The nanobody covers a patch of helix and strand on its target, a DUF2023 domain-containing protein from a Bacteroidales bacterium, where exposed hydrophobic side chains lie among basic ones. All structures and binding outcomes here are computed, and none has been tested experimentally.

Target sequence: MTYKQHSDADFKVFVHHIYEYQKGLRNLVLHTMSATAKEEVVGYLLRKKIAFHINEVSKNRINVFFGDVRCVNIVKSFNFSSLTHLTDEQDFILGIMLGYDQRLQCERFLKRKSMFTVRQQDESIHKICV

Starting nanobody: QVQLVESGGGLVQTGGSLRLSCAASGRTSNVYNMGWFRQAPGKEREFVSSIILLLGETFYANSVKGRFTISRDNAKNTVYLQMNSLKAEDTAVYYCAANDNVPGDNFREEDVDYWGQGTQVTVSS

Computed backbone of the complex, before any changes:
């Protein structure tokens, strides 16, 4: 009974994101929402002929990626179970496709690469604290 | 992690009928489209029919319109292809197909995520 109210609010946000995509303001959208709304959201996307990919975060939560079919196919190709398991490159590609601030995404990528490089060179005595 | 199993193929005379079934199992919660392709000897695999499981919307190749009917039983995760007025040209291996997104109007071979093993349909005169 009460979950209907949450679905209505989430659905209104989802519909606004559809509008943003259709206006060309975004090429790929990620909308995280209650898993109980999955059929309603998927039905809407199917009727609108919008490409999508669903990533199930938990029993209660889903990530809905939708937008340009090329962007969606790239996300699907990552074959991930969790966004925390993306490689540094995949994380960067995703952030750029989602339209996040490019400077912040570049900074994020460089930090992730720096931490990875430090770990890879641990035995070679990279004692540089960052 | 979806398995598709076809059944119902066989030998039938021209003008006859067959009903193919395709049962999906495994992680079927993200299967949104199912359908049928066929491949005759020496030819490329071609689209026959598809259905959007959530909406019930159906699509047919021009060569089978009016003769074939695709349907679904979502409770059983199964789709059916009723093939009537069969012709020699319908002789082929029929493959069940499924995907987890619908980027356009047609169910294209390059969009297929899961294939069945195929079932032979032979139409004799």
């Amino acid at each position: 009974m009460t979950y209907k109210q949450h679905s209505d609010a989430d659905f209104k946000v989802f519909v606004h994101h559809i509008y943003e995509y259709q206006k060309g303001l975004r090429n790929l959208v990620l909308h995280t929402m209650s898993a109980t709304a999955k059929e309603e959201v998927v039905g809407y996307l199917l009727r609108k002929k919008i490409a999508f990919h669903i990533n199930e975060v938990s029993k209660n939560r889903i990530n809905v990626f939708f937008g340009d079919v090329r962007c969606v196919n790239i996300v699907k190709s990552f074959n991930f179970s969790s966004l925390t398991h993306l490689t540094d490159e995949q994380d960067f590609i995703l952030g750029i496709m989602l339209g996040y601030d490019q400077r912040l995404q570049c900074e994020r990528f460089l930090k992730r690469k720096s931490m990875f490089t430090v770990r890879q060179q641990d035995e070679s005595i990279h004692k540089i604290c960052v | 992690q979806v398995q598709l199993v076809e059944s119902g193929g066989g030998l039938v005379q021209t003008g006859g009928s067959l009903r193919l079934s395709c049962a999906a199992s495994g992680r079927t919660s993200n299967v949104y489209n199912m359908g049928w392709f066929r491949q005759a000897p020496g030819k490329e695999r071609e689209f026959v029919s598809s259905i959007i499981l959530l909406l019930g919307e159906t699509f047919y190749a021009n060569s089978v319109k009016g003769r074939f009917t695709i349907s679904r039983d979502n409770a059983k995760n199964t789709v059916y292809l009723q093939m009537n007025s069969l012709k020699a040209e319908d002789t082929a291996v029929y493959y069940c197909a499924a995907n987890d997104n619908v980027p356009g109007d047609n169910f294209r071979e390059e969009d297929v995520d899961y294939w069945g093993q195929g079932t032979q349909v032979t139409v004799s005169s």

Numbering is sequential along each chain, and swaps always refer to the binder. At the start, binder I52, L54 and L55 in CDR2 and V102 in CDR3 gather around target L46. In CDR1, Y32 rests against target V42 and F52, and N30 hydrogen-bonds to target K38. Salt bridges join binder E57 to target K49, and binder D100 and D113 to target K76. This design is the first lead.

In round 1, predicted affinity after R27H+S29Q+N30Y+V102R stands far below that of the current lead. Binder R27 had no steady contact and S29 only grazed target K38, but N30 supplied a hydrogen bond and V102 a nonpolar contact with target L46. The variant cannot be placed reliably. Arginine may suit the leucine poorly, though no swap is isolated.

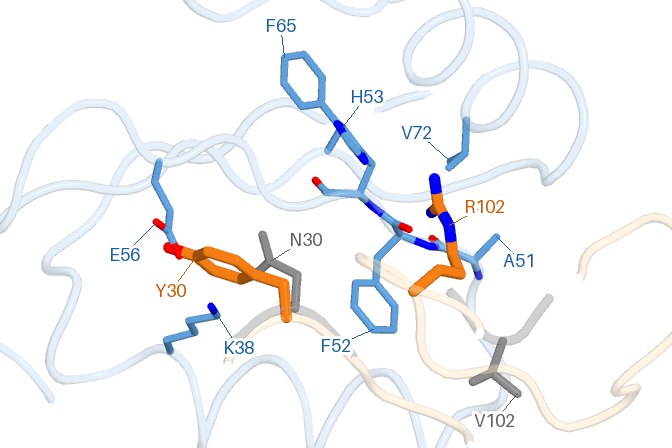
V102R and N30Y laid onto the earlier pose near target K38, F52, H53 and V72, with old side chains gray, new ones orange and target residues blue. Only one of the repeated predictions is pictured each time, with dashes for its possible hydrogen bonds; the text counts only contacts that most of the models share.

In round 2, the Y32I variant shows poorer predicted binding. The tyrosine lay against target V42 and F52, and with isoleucine no dependable pose emerges. Hydrophobicity alone seems insufficient here, and branching near the backbone may fit badly.

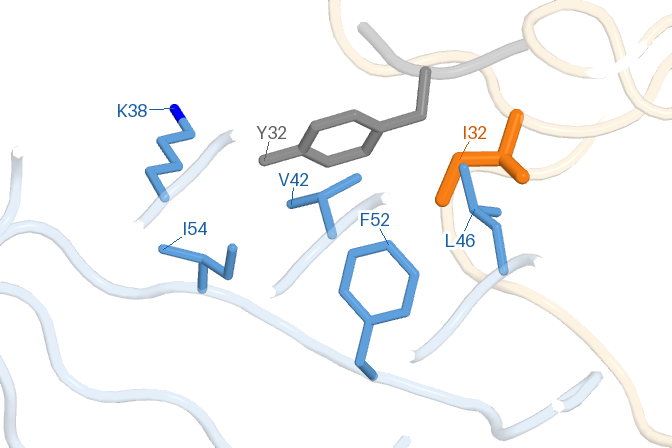
Y32I with target V42, L46 and F52.

Round 3 introduces L55T+N101Q, and the modelled hold on the target is much looser. Binder L55 leaned on target L46 and R47, while N101 only brushed target F52, V72, N73 and K76. The variant's placement is uncertain. Threonine offers less nonpolar surface than leucine, a plausible cost, but glutamine may also contribute.

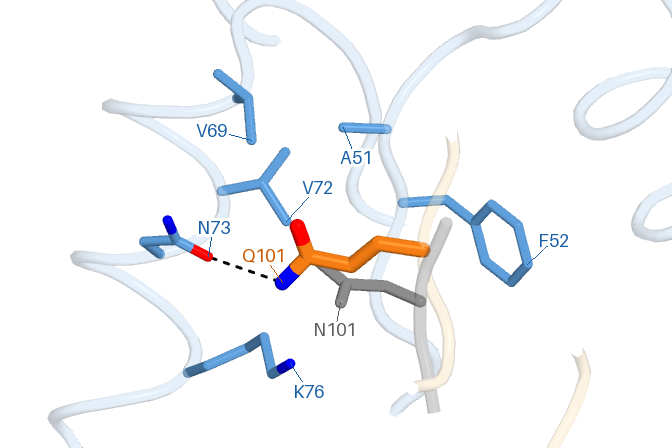
N101Q with target F52, V72, N73 and K76.

For the S29I+Y32H variant of round 4, we expect stronger binding than the current lead's. Where serine grazed target K38, isoleucine reaches target I54 and E56, and histidine retains the contacts with target V42 and F52. Binder N30 trades its bond to target K38 for one to the backbone of target I54, and binder E57 loses its salt bridge. A closer fit of CDR1 along the strand probably outweighs these losses. Both swaps are carried forward.

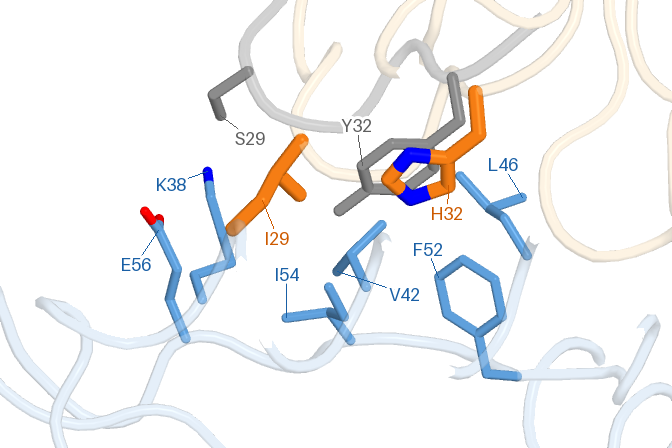
S29I and Y32H with target V42, F52, I54 and E56.

In round 5, computed affinity after L54Y+N101M falls far below the current lead's. Binder L54 nestled against target E39, V42 and L46, and N101 had come to hydrogen-bond to target N73. Methionine cannot make that bond and tyrosine is bulkier, but without a reliable pose the cause stays open.

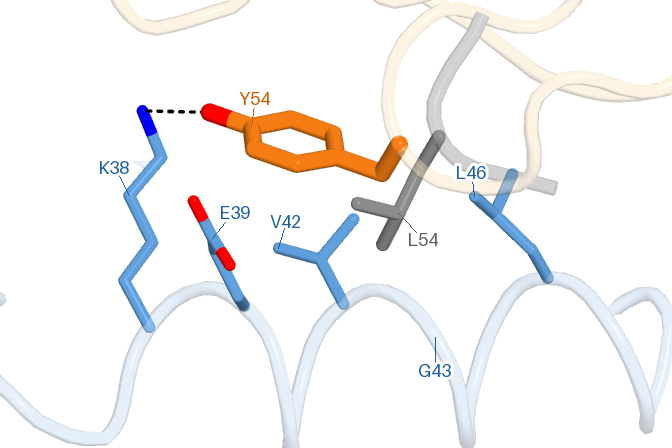
L54Y with target E39, V42, G43 and L46.

In round 6, the H32Y+D100M variant is predicted to bind more poorly. Tyrosine touches the same target residues as histidine, but uncharged methionine forfeits the salt bridge to target K76. Binder I29 also loses its strand contacts, and N30 returns from the backbone of target I54 to target K38. A new hydrogen bond from binder N101 to target K76 apparently does not compensate.

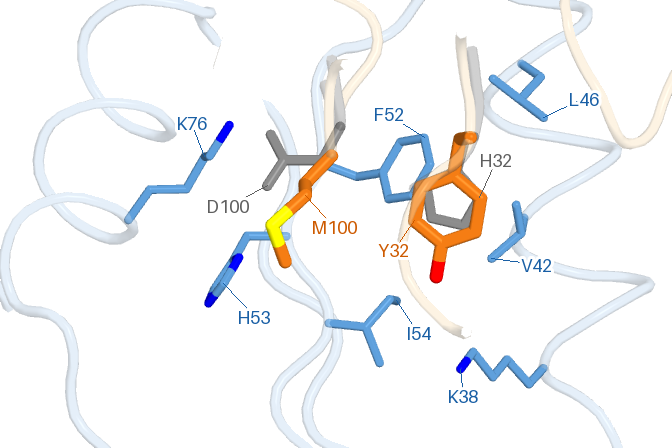
H32Y and D100M with target V42, F52, I54 and K76.

The change in round 7 is L54F+D100F+N101T+P103T, and the predicted hold is far looser. It removes the leucine on the target helix, an acid paired with target K76, the asparagine bonded to target N73 and a proline against target K49. No trustworthy pose remains to apportion the loss.

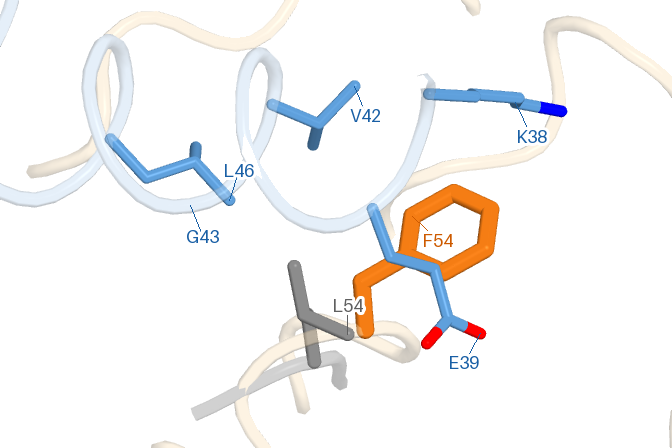
L54F with target E39, V42, G43 and L46.

For I29L, in round 8, we expect much weaker binding than the current lead's. Isoleucine lay against target I54 and E56, whereas the leucine variant has no well-defined placement. Since the two are isomers, shape probably matters more than size here.

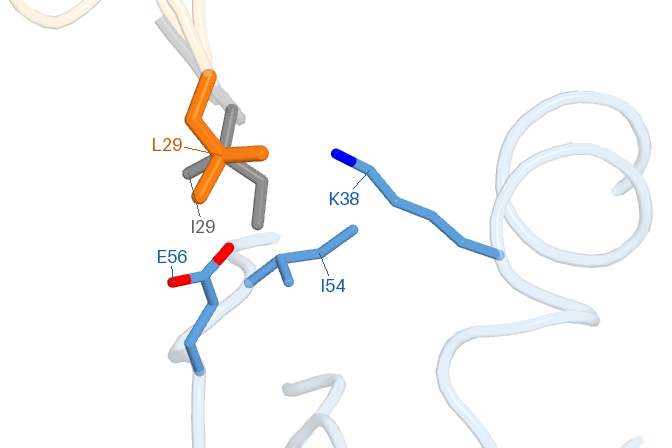
I29L with target K38, I54 and E56.

In round 9, predicted affinity after H32N+D100E+N101M+P103L stands above the current lead's. Asparagine keeps target F52 and exchanges target V42 for L46, while glutamate preserves the salt bridge to target K76. Methionine replaces the hydrogen bond to target N73 with packing against target V72 and N73. Leucine meets target A51 and V69, where proline touched K49, and binder V102 regains target L46. Broader nonpolar coverage by CDR3 may explain the gain, though no swap earns individual credit. All four are carried forward.

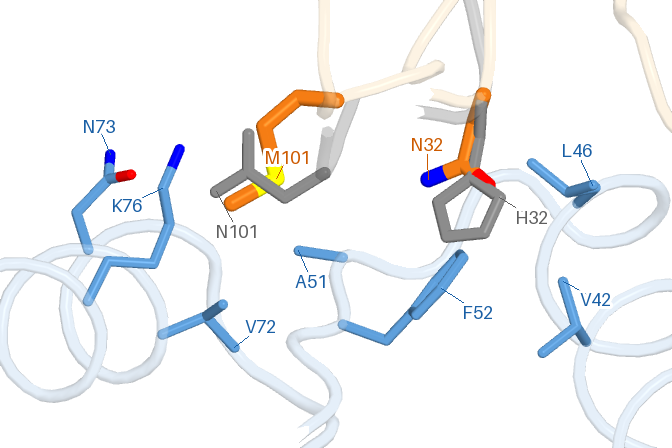
N101M and H32N with target L46, F52, V72 and N73.

In round 10, the I29T+N30Y+L55W+G104A variant shows far poorer computed binding. The binder adopts a different pose. Tyrosine lies against target G99 and Y100, replacing hydrogen bonds to target H53 and the I54 backbone, and tryptophan sits by target T32, V57 and L83 instead of L46 and R47. Threonine loses the strand contacts, and alanine lacks even glycine's slight contact with target K49. Disturbing CDR1 and CDR2 together may destabilize the original arrangement.

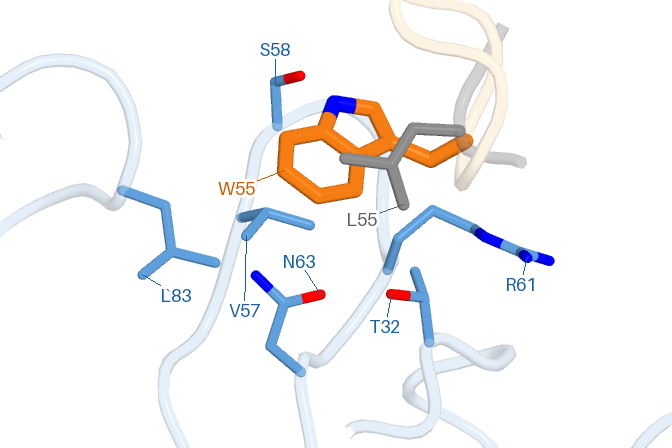
L55W near target T32, V57 and L83, with the old binder laid onto the new pose.

Round 11 makes the single change L54Y, and the modelled hold is much looser. The leucine's contacts with target E39, V42 and L46 give way to an uncertain placement. In this background, the larger ring may be hard to accommodate against the helix.

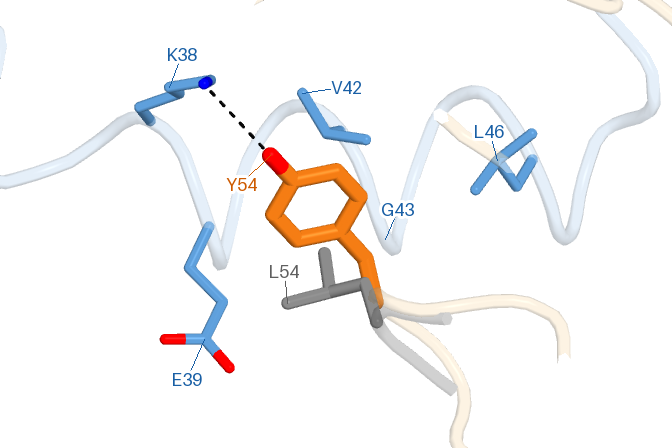
L54Y with target K38, E39, V42 and L46.

For G56D, in round 12, we expect binding on par with the current lead's. Neither glycine nor aspartate at this CDR2 position steadily contacts the target, so the charge seems to find no partner. The swap is not kept.

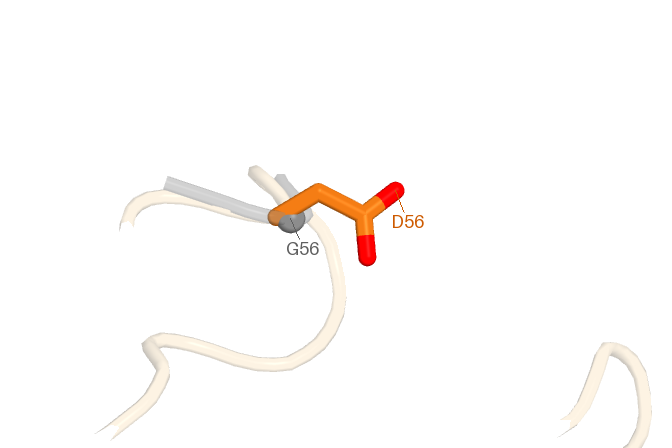
G56D, with no target residue close enough to draw.

In round 13, predicted affinity after N106L stands about level with the current lead's. This CDR3 position makes no lasting contact before or after, presumably leaving leucine no target surface to bury against. The lead is unchanged.

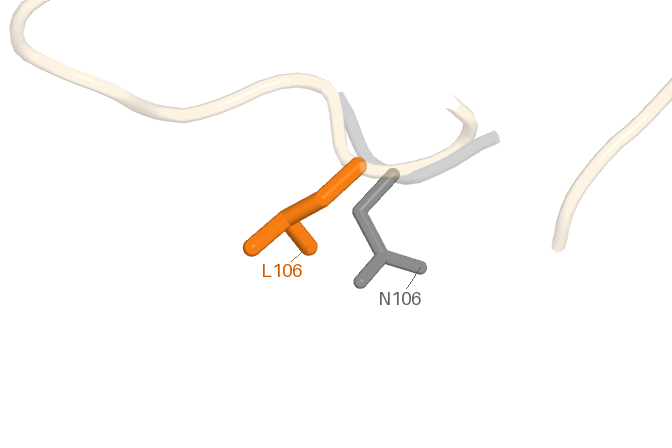
N106L, with no target residue within drawing range.

In round 14, the N33L variant shows essentially unchanged computed binding. Neither side chain at this CDR1 position engages the target. Binder M101 picks up target V69 without evident benefit, and the swap is dropped.

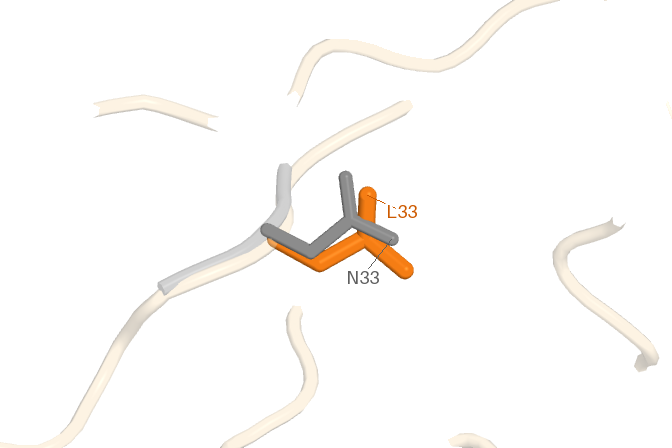
N33L, with no target residue near enough to show.

The change in round 15 is G104D, and the predicted hold is tighter. Both glycine and aspartate only skim target K49, so the contacts do not explain the gain. Attraction to the lysine or a less flexible CDR3 are possibilities. The swap is carried forward.

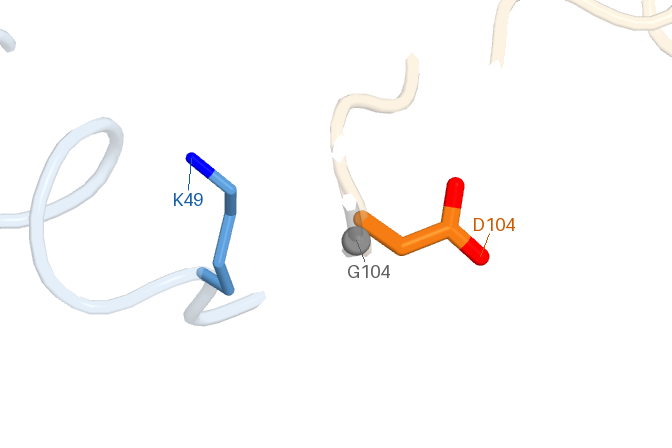
G104D with target K49.

For L54Y+G56D, in round 16, we expect binding comparable to the current lead's. Tyrosine keeps the leucine's three partners and hydrogen-bonds to target K38, while aspartate stays out of contact. The backbone of binder I29 also bonds to target K38, and the binder's own K76 pairs with target E39, but binder D113 loses its salt bridge to target K76. Unlike in round 11, tyrosine is tolerated, which could reflect G56D, G104D or both. Neither new swap is kept.

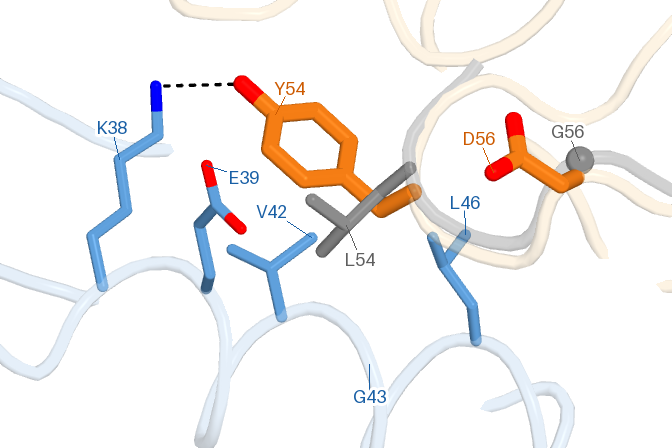
L54Y and G56D with target K38, E39, V42 and L46.

The best design is that of round 15, carrying S29I+Y32N+D100E+N101M+P103L+G104D. It is predicted to bind far better than the start, with a confidently modelled interface that includes a salt bridge from binder D105 to target K49.

Final nanobody: QVQLVESGGGLVQTGGSLRLSCAASGRTINVNNMGWFRQAPGKEREFVSSIILLLGETFYANSVKGRFTISRDNAKNTVYLQMNSLKAEDTAVYYCAANEMVLDDNFREEDVDYWGQGTQVTVSS

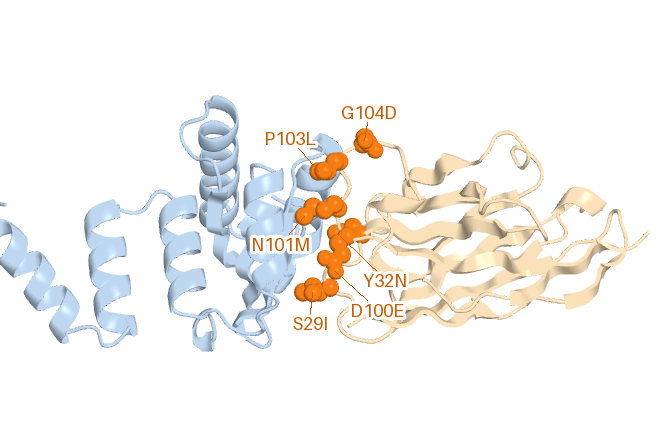
The final complex, with the target pale blue, the binder pale orange and side chains that differ from the start as orange spheres.

The predictions favor nonpolar cover over target V42 and L46, supplied by binder I52, L54, L55 and V102, and over target A51, V69 and V72, supplied by binder M101 and L103. Along the target strand, they favor isoleucine at binder position 29 and an asparagine at 30 that bonds to the backbone. Binder position 32, beside target F52, accepts tyrosine, histidine or asparagine. Acids at binder positions 100 and 113 suit target K76, and those at 104 and 105 suit the region around target K49.

The predictions disfavor leucine at binder position 29 and isoleucine at 32 and, less certainly because other swaps came along, replacing binder L55 or the acid at 100. Aromatics at binder position 54 are at best neutral, and the swaps tried at 33, 56 and 106 bring no predicted gain.